The target is the response regulatory domain of the sensory transduction protein LytR from Staphylococcus saprophyticus subsp. saprophyticus.

Target sequence: RAIIVDDEPLARNELHYLLNQINHFEKIDKAENVSETLELLLYDDYDVIFLDINLMDESGLDLANKIKKMKHAPFIIFATAHDTFAVKAFELDAIDYILKPFEQQRIAQAVHKVE

Starting minibinder sequence: PSPEARRVGREGLHALLDLPVAMDTGDERLIQSKIDAYAAYQVAAEAAARRMPPRDARDLRAIMGDLADLFDLIMYGTVDEVEDLGRRIVRKID

Modelled complex:
């Protein structure tokens, strides 16, 4: 099970399409902000979260820090336009850091790390 | 719970779920704004309960009680306690 967290509809839908093409996840949910993401994580257990760093007025890095402290924390893959936060992503134990625009081979590479 | 009680309860849950991340920032103005938003929700939700049929009002007030407990755990409890109660609340209102 996976969650896509991005406040931009086009990016969210593009990543959803690419993940469906890979067909690795039985369920892919979408959220666009902190409270929706945490609500999903409290409802079900997820294996991975694809997390944008910029979530309008909120920081995906701050959200990731909270998520990693949860009992059943998903693996974190950042999926973002910003290339300057890779060091912080490593410090948060993210398993990958993907730059927009998304490419199928790069997404597939990241998905294989969850296997 | 009734659909209306779930809808109003979910608004409160979202107000509370913004708070843990805000607290991690250490930004006292941001933290206080999230606390104020929850306080405003409590006033609005009680007013809504007074306009509801008795069964719906009972369901909403039960959810509001759970949310008040969650707020206390966010402020003074452990991460595990917040997660455990949060899961129960989410399953009740979704």
């Amino acid at each position: 099970r996976a969650i896509i967290v991005d406040d931009e509809p086009l990016a969210r839908n593009e990543l959803h399409y690419l993940l469906n093409q890979i067909n690795h996840f039985e369920k892919i949910d979408k959220a666009e902000n902190v409270s929706e993401t945490l609500e999903l994580l409290l409802y079900d257990d997820y294996d991975v979260i694809f997390l944008d760093i910029n979530l309008m007025d909120e920081s995906g890095l701050d959200l990731a820090n909270k998520i990693k402290k949860m009992k059943h924390a998903p693996f974190i893959i950042f999926a973002t336009a910003h290339d300057t936060f890779a060091v912080k992503a490593f410090e948060l134990d993210a398993i990958d850091y993907i730059l927009k625009p998304f490419e199928q081979q790069r997404i597939a590479q990241a998905v294989h790390k969850v296997e | 719970p009734s659909p209306e009680a779930r809808r109003v309860g979910r608004e409160g849950l979202h107000a509370l779920l913004d708070l843990p991340v805000a607290m991690d920032t250490g930004d006292e103005r941001l933290i206080q704004s999230k606390i104020d938003a929850y306080a405003a929700y409590q006033v609005a939700a009680e007013a809504a309960a007074r306009r509801m049929p008795p069964r719906d009002a009972r369901d909403l007030r039960a959810i509001m009680g759970d949310l008040a407990d969650l707020f206390d755990l966010i402020m003074y409890g452990t991460v595990d306690e917040v997660e455990d109660l949060g899961r129960r609340i989410v399953r009740k209102i979704d």

All structures and binding effects described here were computed, and it would take experiments to confirm them.

The first mutant changed the binder's Arg87 to His. In the starting design, which served as the initial reference, this helix 4 arginine formed a salt bridge with the target's Asp45, lay against Leu42 and hydrogen bonded to the backbone of Leu41 and Leu42. The substitution was predicted to impair binding. The mutant could not be placed reliably on the target, so its contacts were unknown. Histidine is shorter than arginine and mostly uncharged, and it probably could not serve both the backbone and the acidic side chain.

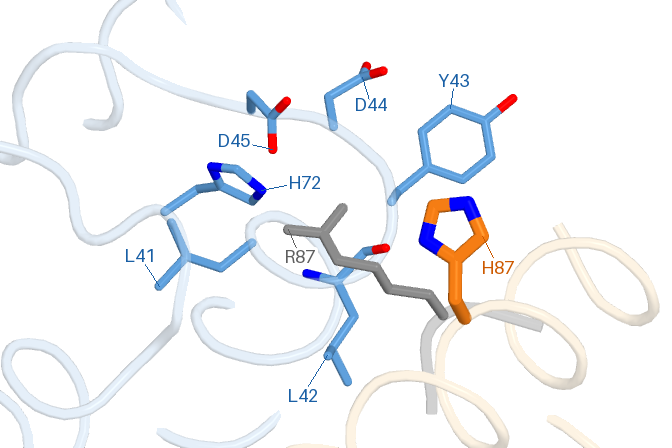
Binder Arg87 (gray) to His (orange), overlaid on the reference pose, with target residues including Leu41, Leu42 and Asp45 in blue. In every panel, a dashed line is a polar contact in that particular model; the discussion ignores those that don't recur across predictions.

On helix 1, the binder's Val21 sat among the target's Val34, Asp62, Leu63 and Lys66. Changing Val21 to Glu gave a poorer predicted binder, with no dependable model of the complex. Although the target's Lys66 offered a possible partner, glutamate would have brought a longer, charged side chain into a partly nonpolar spot beside Asp62, which likely cost more than it returned.

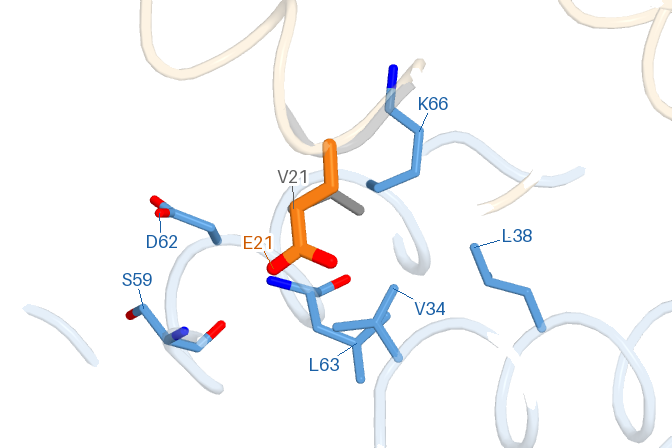
Binder Val21 to Glu, overlaid on the reference pose, near target Val34, Asp62, Leu63 and Lys66.

Earlier in the same helix, the binder's Arg10 rested against the target's Glu39 and formed a salt bridge with it. Arg10 to His was predicted to impair binding. How this mutant would sit on the target remained uncertain, but losing a long, positive partner for the glutamate was a plausible cause.

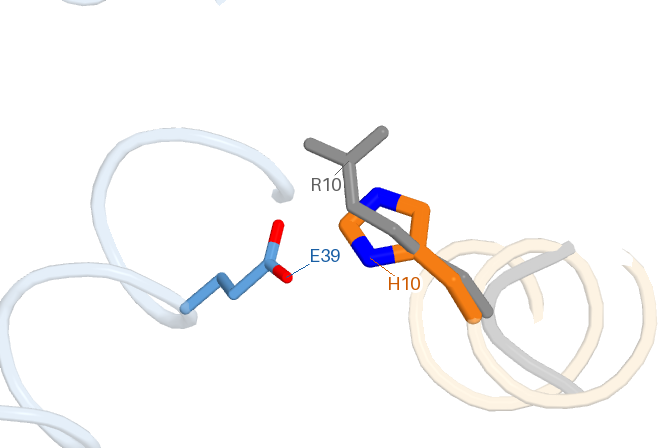
Binder Arg10 to His, overlaid on the reference pose, with target Glu39.

Asp94 to Arg reversed the charge at the binder's C-terminal end, where the aspartate touched the target's Tyr43 and lay close to the similarly charged Glu39. This mutant was a far better predicted binder and became the reference. The arginine kept the tyrosine contact and formed a salt bridge with the target's Glu39. The size of the gain probably came from doing two things at once: removing a repulsion and putting an attraction in its place.

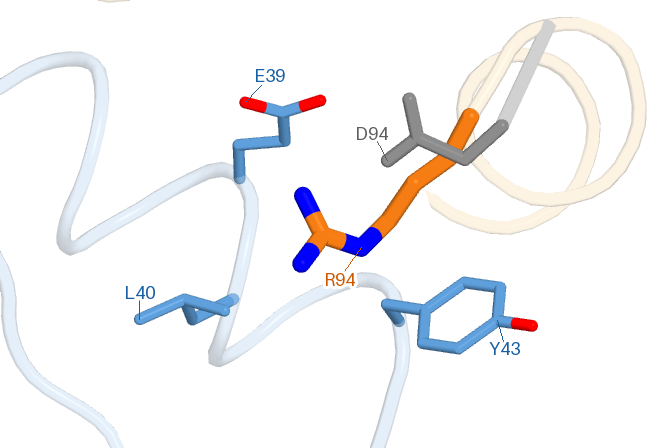
Binder Asp94 to Arg beside target Glu39, Leu40 and Tyr43.

With Arg94 carried forward, the next substitution was His14 to Ile in the binder's helix 1. The histidine contacted the target's Ser35 and Glu39 and hydrogen bonded to the latter. Predicted binding was greatly impaired, and no trustworthy bound arrangement emerged. An isoleucine side chain cannot make hydrogen bonds, so it was likely a poor match for this polar patch.

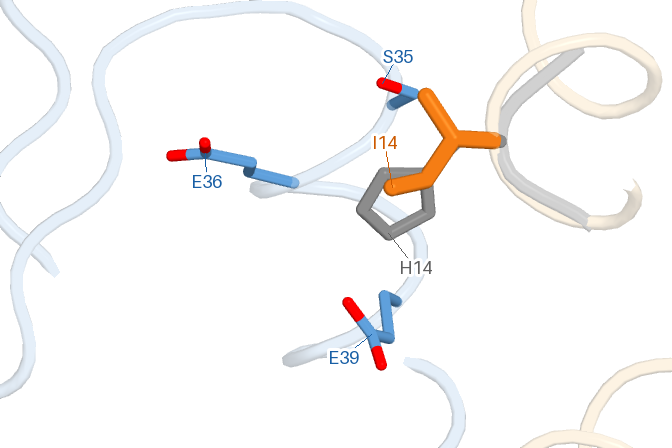
Binder His14 to Ile, overlaid on the reference pose, with target Ser35, Glu36 and Glu39.

Arg87 to Val replaced the binder arginine that reached the target's Asp45 and the backbone of Leu41 and Leu42. The result was a far poorer predicted binder, whose position on the target was unresolved. Valine is short and has neither a charge nor a side-chain hydrogen bond donor. Together with the histidine mutant, it suggested that this position depended on arginine's combination of reach and polar contacts.

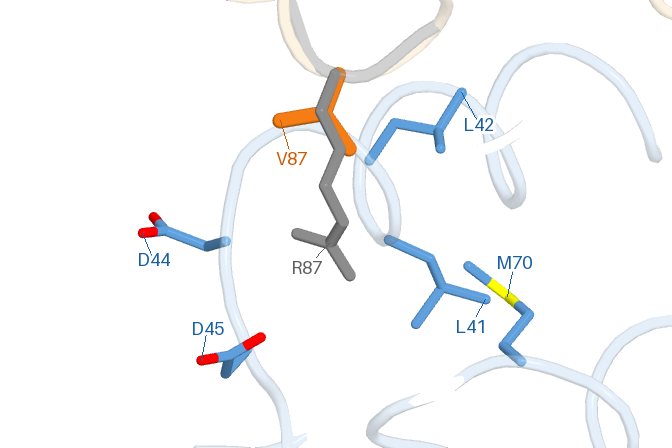
Binder Arg87 to Val, overlaid on the reference pose, near target Leu41, Leu42 and Asp45.

One step back along helix 4, the binder's Gly86 only grazed the target's Leu42. Changing Gly86 to Leu was predicted to impair binding severely. There was no reliable complex to inspect, but crowding was a reasonable explanation. A glycine can let two helices approach closely, and a bulky replacement may hold them apart even when it faces another hydrophobic residue.

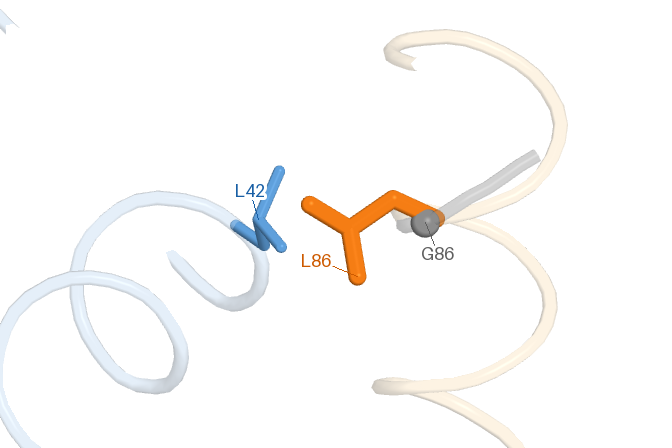
Binder Gly86 to Leu, overlaid on the reference pose, opposite target Leu42.

Val21 to Trp put an aromatic side chain where the binder's valine met the target's Val34, Asp62 and Lys66. This mutant was a much poorer predicted binder than the reference, and its contacts could not be assigned with confidence. The two fused rings of tryptophan were probably too large for a space that accommodated valine.

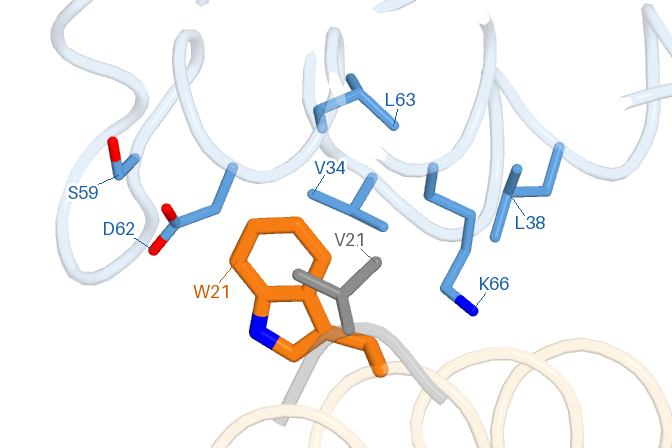
Binder Val21 to Trp among target Val34, Leu38, Asp62, Leu63 and Lys66.

The binder's Glu83, on helix 4, lay along the target's Met70 and Lys71 and hydrogen bonded to the Lys71 backbone. Glu83 to Phe was predicted to impair binding. The phenylalanine settled against the target's Leu41, Leu42 and Met70, and the binder shifted. Its Leu13 and Val21 picked up contacts, but Arg10 lost its salt bridge to the target's Glu39, and the binder's His14 no longer packed against target Ser35 and Glu39. The new hydrophobic contacts apparently did not repay the lost hydrogen bond and the disturbance to helix 1.

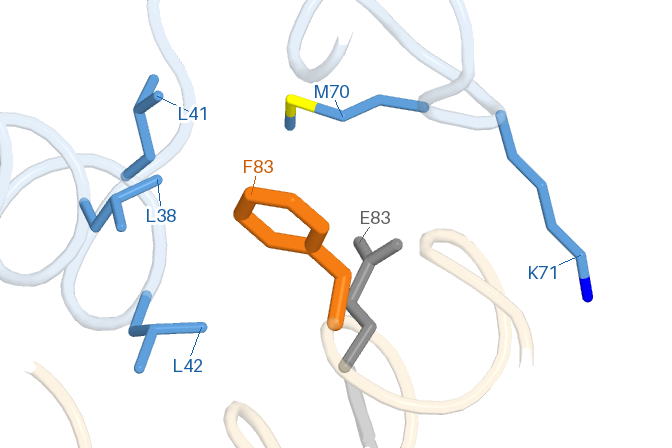
Binder Glu83 to Phe with target Leu41, Leu42, Met70 and Lys71.

Asp18 to Leu changed a helix 1 residue of the binder that sat near another negative charge, the target's Glu58. The substitution was predicted to improve binding and joined Arg94 in the reference. The leucine lay against the target's Val34 and Ser35, while the binder's His14 gained a hydrogen bond to target Ser35 and a contact with Glu36. Elsewhere on the binder, Leu17 and Val21 gave up some packing, and Asp24 moved its salt bridge from the target's Lys66 to Lys69. Relief of charge repulsion, the new contacts or both could have accounted for the gain.

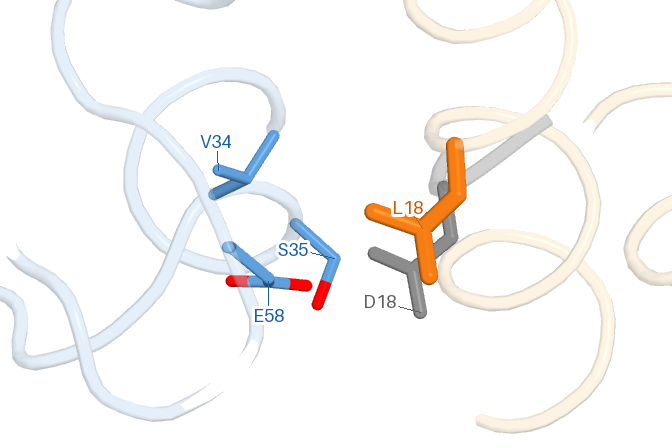
Binder Asp18 to Leu near target Val34, Ser35 and Glu58.

In this reference, the binder's Val21 touched the target's Asp62 and Lys66. Changing Val21 to Asp produced a far poorer predicted binder. The aspartate did form a salt bridge with the target's Lys66, but the binder lost the contacts of Pro20 with that lysine and Glu83 with target Met70, along with the bridge from its Asp24 to target Lys69. One new ion pair was evidently not enough. Taken with glutamate and tryptophan, the result pointed to a need for a compact, nonpolar residue here.

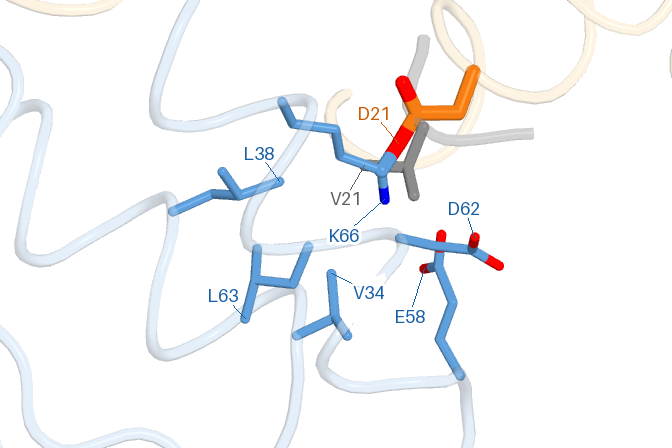
Binder Val21 to Asp with target Val34, Glu58, Asp62 and Lys66.

Asp72 to Glu lengthened an acidic side chain on the binder's helix 3 that had no consistent contact with the target. Predicted binding was essentially unchanged, and the reference kept its aspartate. The glutamate found no lasting partner either, as might be expected of a conservative change away from the interface.

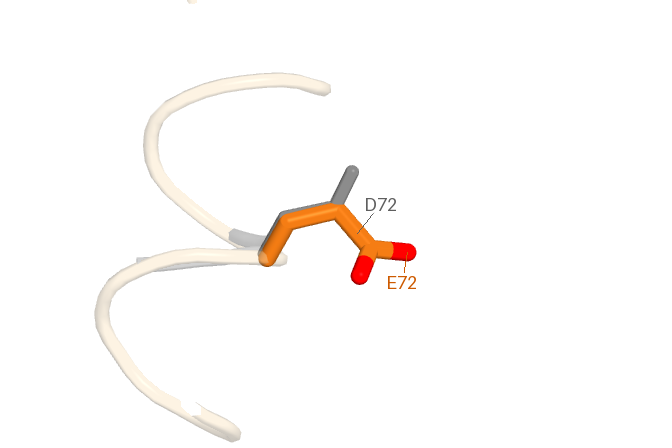
Binder Asp72 to Glu, with no target residue near enough to be shown.

Back on helix 1, the binder's Pro20 leaned on the target's Lys66. Pro20 to Trp made a better predicted binder, which became the reference. The tryptophan spanned the target's Leu38, Lys66 and Met70 and made a backbone hydrogen bond with Lys66. Nearby, the binder's Val21 regained target Val34, its Asp24 bridged to target Lys66 again, and its Thr25 met target Asp62, although its Arg87 lost the hydrogen bond to target Leu42. The large ring probably covered nonpolar surface that proline could not reach, and removing a proline may also have favored a more regular helix.

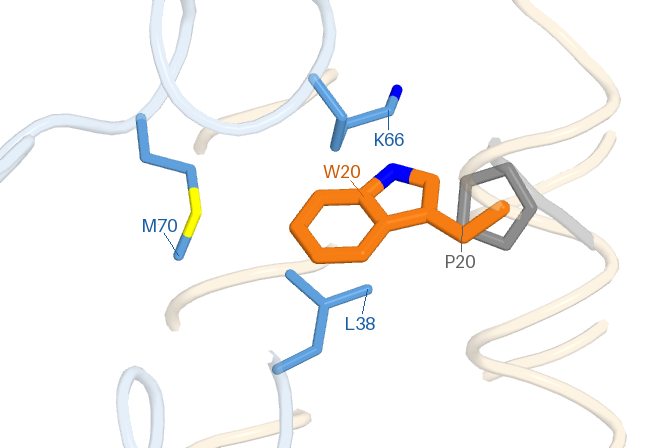
Binder Pro20 to Trp beside target Leu38, Lys66 and Met70.

Leu18 to Asn placed a neutral, polar residue where the binder's leucine contacted the target's Val34 and Ser35. The mutant was predicted to bind about as well as the reference, so Leu18 stayed. Asparagine made only glancing contact with the target's Val34, Ser35 and Glu58. Since the leucine's packing could be given up at little cost, the earlier gain at this position probably owed more to removing the negative charge.

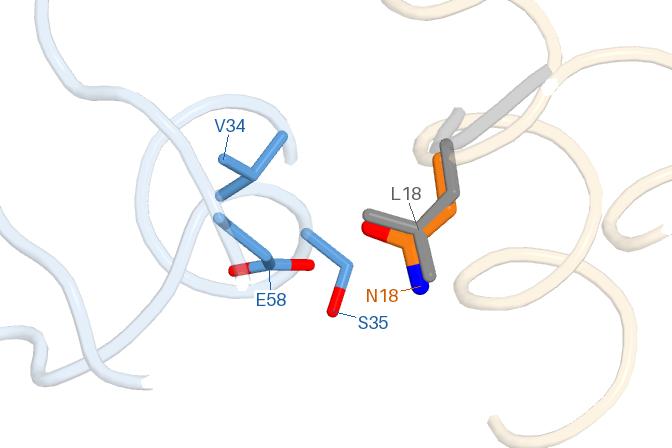
Binder Leu18 to Asn near target Val34, Ser35 and Glu58.

The binder's Asp24, farther along helix 1, now formed salt bridges with the target's Lys66 and Lys69. Changing Asp24 to His was predicted to impair binding substantially. Histidine still touched the target's Lys66 and hydrogen bonded to Lys69, but the salt bridges were gone. The binder's Trp20 also lost its hydrogen bond and its contact with target Met70, and binder Arg91 lost a hydrogen bond to the backbone of target Tyr43. A largely neutral side chain seemed unable to stand in for a negative charge between the lysines.

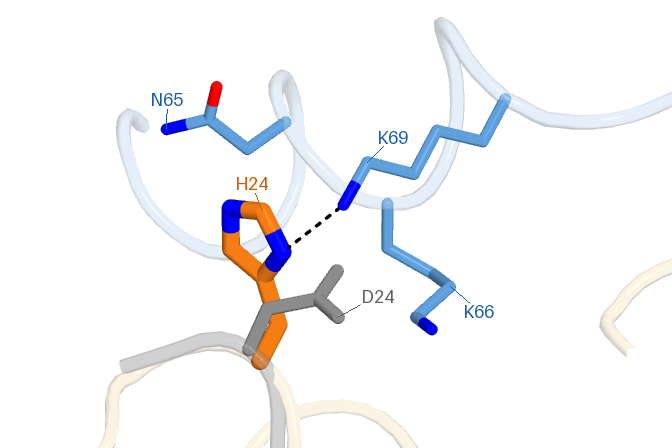
Binder Asp24 to His with target Asn65, Lys66 and Lys69.

Val90 to Leu added one carbon to a helix 4 side chain of the binder that nestled against the target's Glu39, Leu42 and Tyr43. The mutant was a poorer predicted binder. Leucine touched the same residues, but the surrounding contacts changed. The binder's Arg87 switched its hydrogen bond from the backbone of target Leu41 to that of Leu42 and lost its packing there. Binder Leu17 parted from target Glu39, while binder Glu83 reached target Leu42. The extra bulk may have disturbed an already close fit.

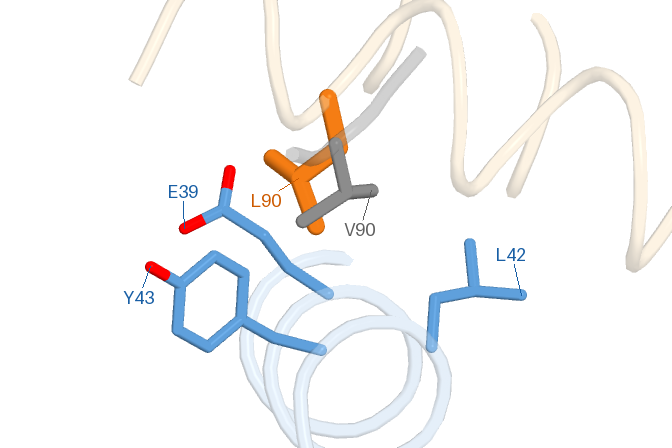
Binder Val90 to Leu against target Glu39, Leu42 and Tyr43.

Also on helix 4, the binder's Asp84 made a salt bridge with Lys71 in a target loop. Asp84 to His left predicted binding about the same and was not carried forward. The histidine had no persistent target contact, and the binder's Asp80 and Glu83 stopped packing against the lysine. This salt bridge apparently contributed little, perhaps because water could readily take the place of either partner.

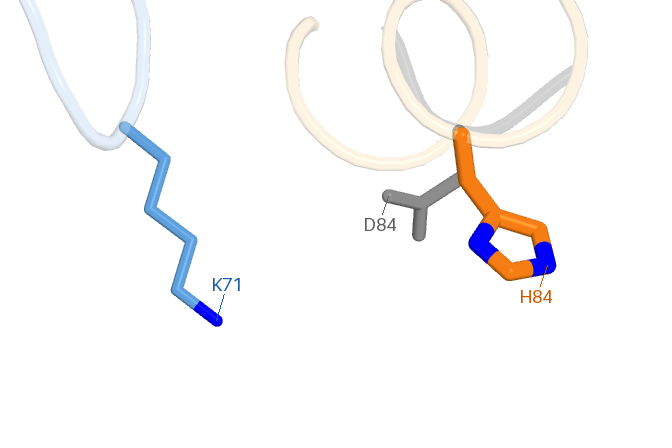
Binder Asp84 to His near target Lys71.

Asp24 to Phe put a nonpolar ring in place of the binder aspartate paired with the target's Lys66 and Lys69. It yielded a far poorer predicted binder. Phenylalanine touched only Lys69 on the target. The binder's Trp20 again lost its hydrogen bond and its contact with target Met70, and binder Val21 separated from target Val34. As with histidine, the likely cause was the missing negative charge, which may also have held the target's Lys66 in position beside the tryptophan.

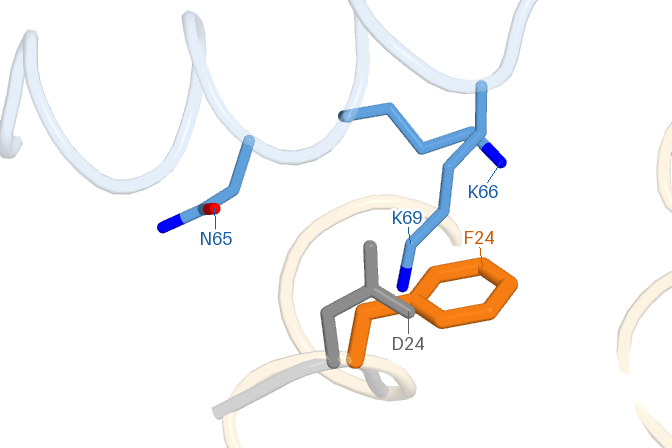
Binder Asp24 to Phe with target Asn65, Lys66 and Lys69.

Asp84 to Tyr likewise exchanged a binder aspartate for an aromatic residue, this time at the salt bridge with the target's Lys71. There was no appreciable change in predicted binding, and Asp84 was retained. Tyrosine did not engage the target consistently, and contacts from the binder's Thr25 and Asp80 to the target's Asp62 and Lys71, respectively, disappeared. Both replacements at position 84 thus suggested that its salt bridge was dispensable.

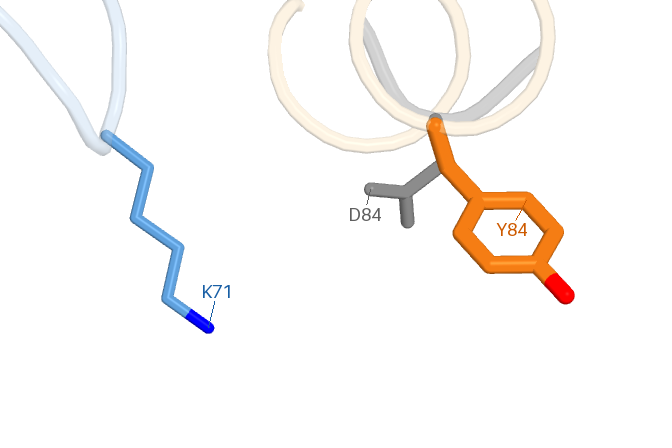
Binder Asp84 to Tyr near target Lys71.

The best design overall carried Asp18 to Leu, Pro20 to Trp and Asp94 to Arg. It was a far better predicted binder than the starting design, with a confidently modelled interface.

Final minibinder sequence: PSPEARRVGREGLHALLLLWVAMDTGDERLIQSKIDAYAAYQVAAEAAARRMPPRDARDLRAIMGDLADLFDLIMYGTVDEVEDLGRRIVRKIR

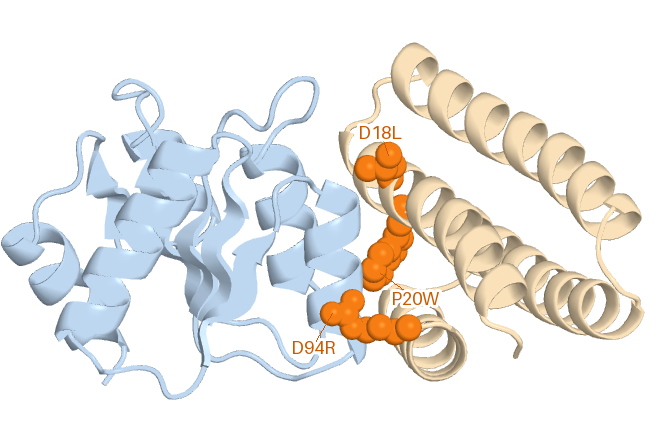
The final complex, with the target in pale blue, the binder in pale orange and the substituted binder side chains Leu18, Trp20 and Arg94 as orange spheres.

The predictions favored a binder whose helices 1 and 4 matched the target's charges around a closely fitted nonpolar center. The target's Glu39 was best served by positive or hydrogen bonding partners, namely the binder's Arg10, His14 and Arg94. Binder position 87 favored arginine, which reached the target's Asp45 and nearby backbone, and position 24 favored a negative charge between the target's Lys66 and Lys69. Binder Glu83, with its hydrogen bond to the target backbone, was preferred to phenylalanine.

For packing, the preferred size depended on the site. The predictions favored a large aromatic residue at binder position 20, over the target's Leu38 and Met70, but compact valines at 21 and 90 and glycine at 86. The binder's Leu17 also lay in this center, though it was never varied. Position 18 did about equally well with either uncharged residue tried, and positions 72 and 84 tolerated their substitutions. The features to avoid, by these estimates, were acidic residues at binder positions 18, 21 and 94, added bulk at 21, 86 and 90, and loss of the charged or hydrogen bonding side chains at 10, 14, 24, 83 and 87.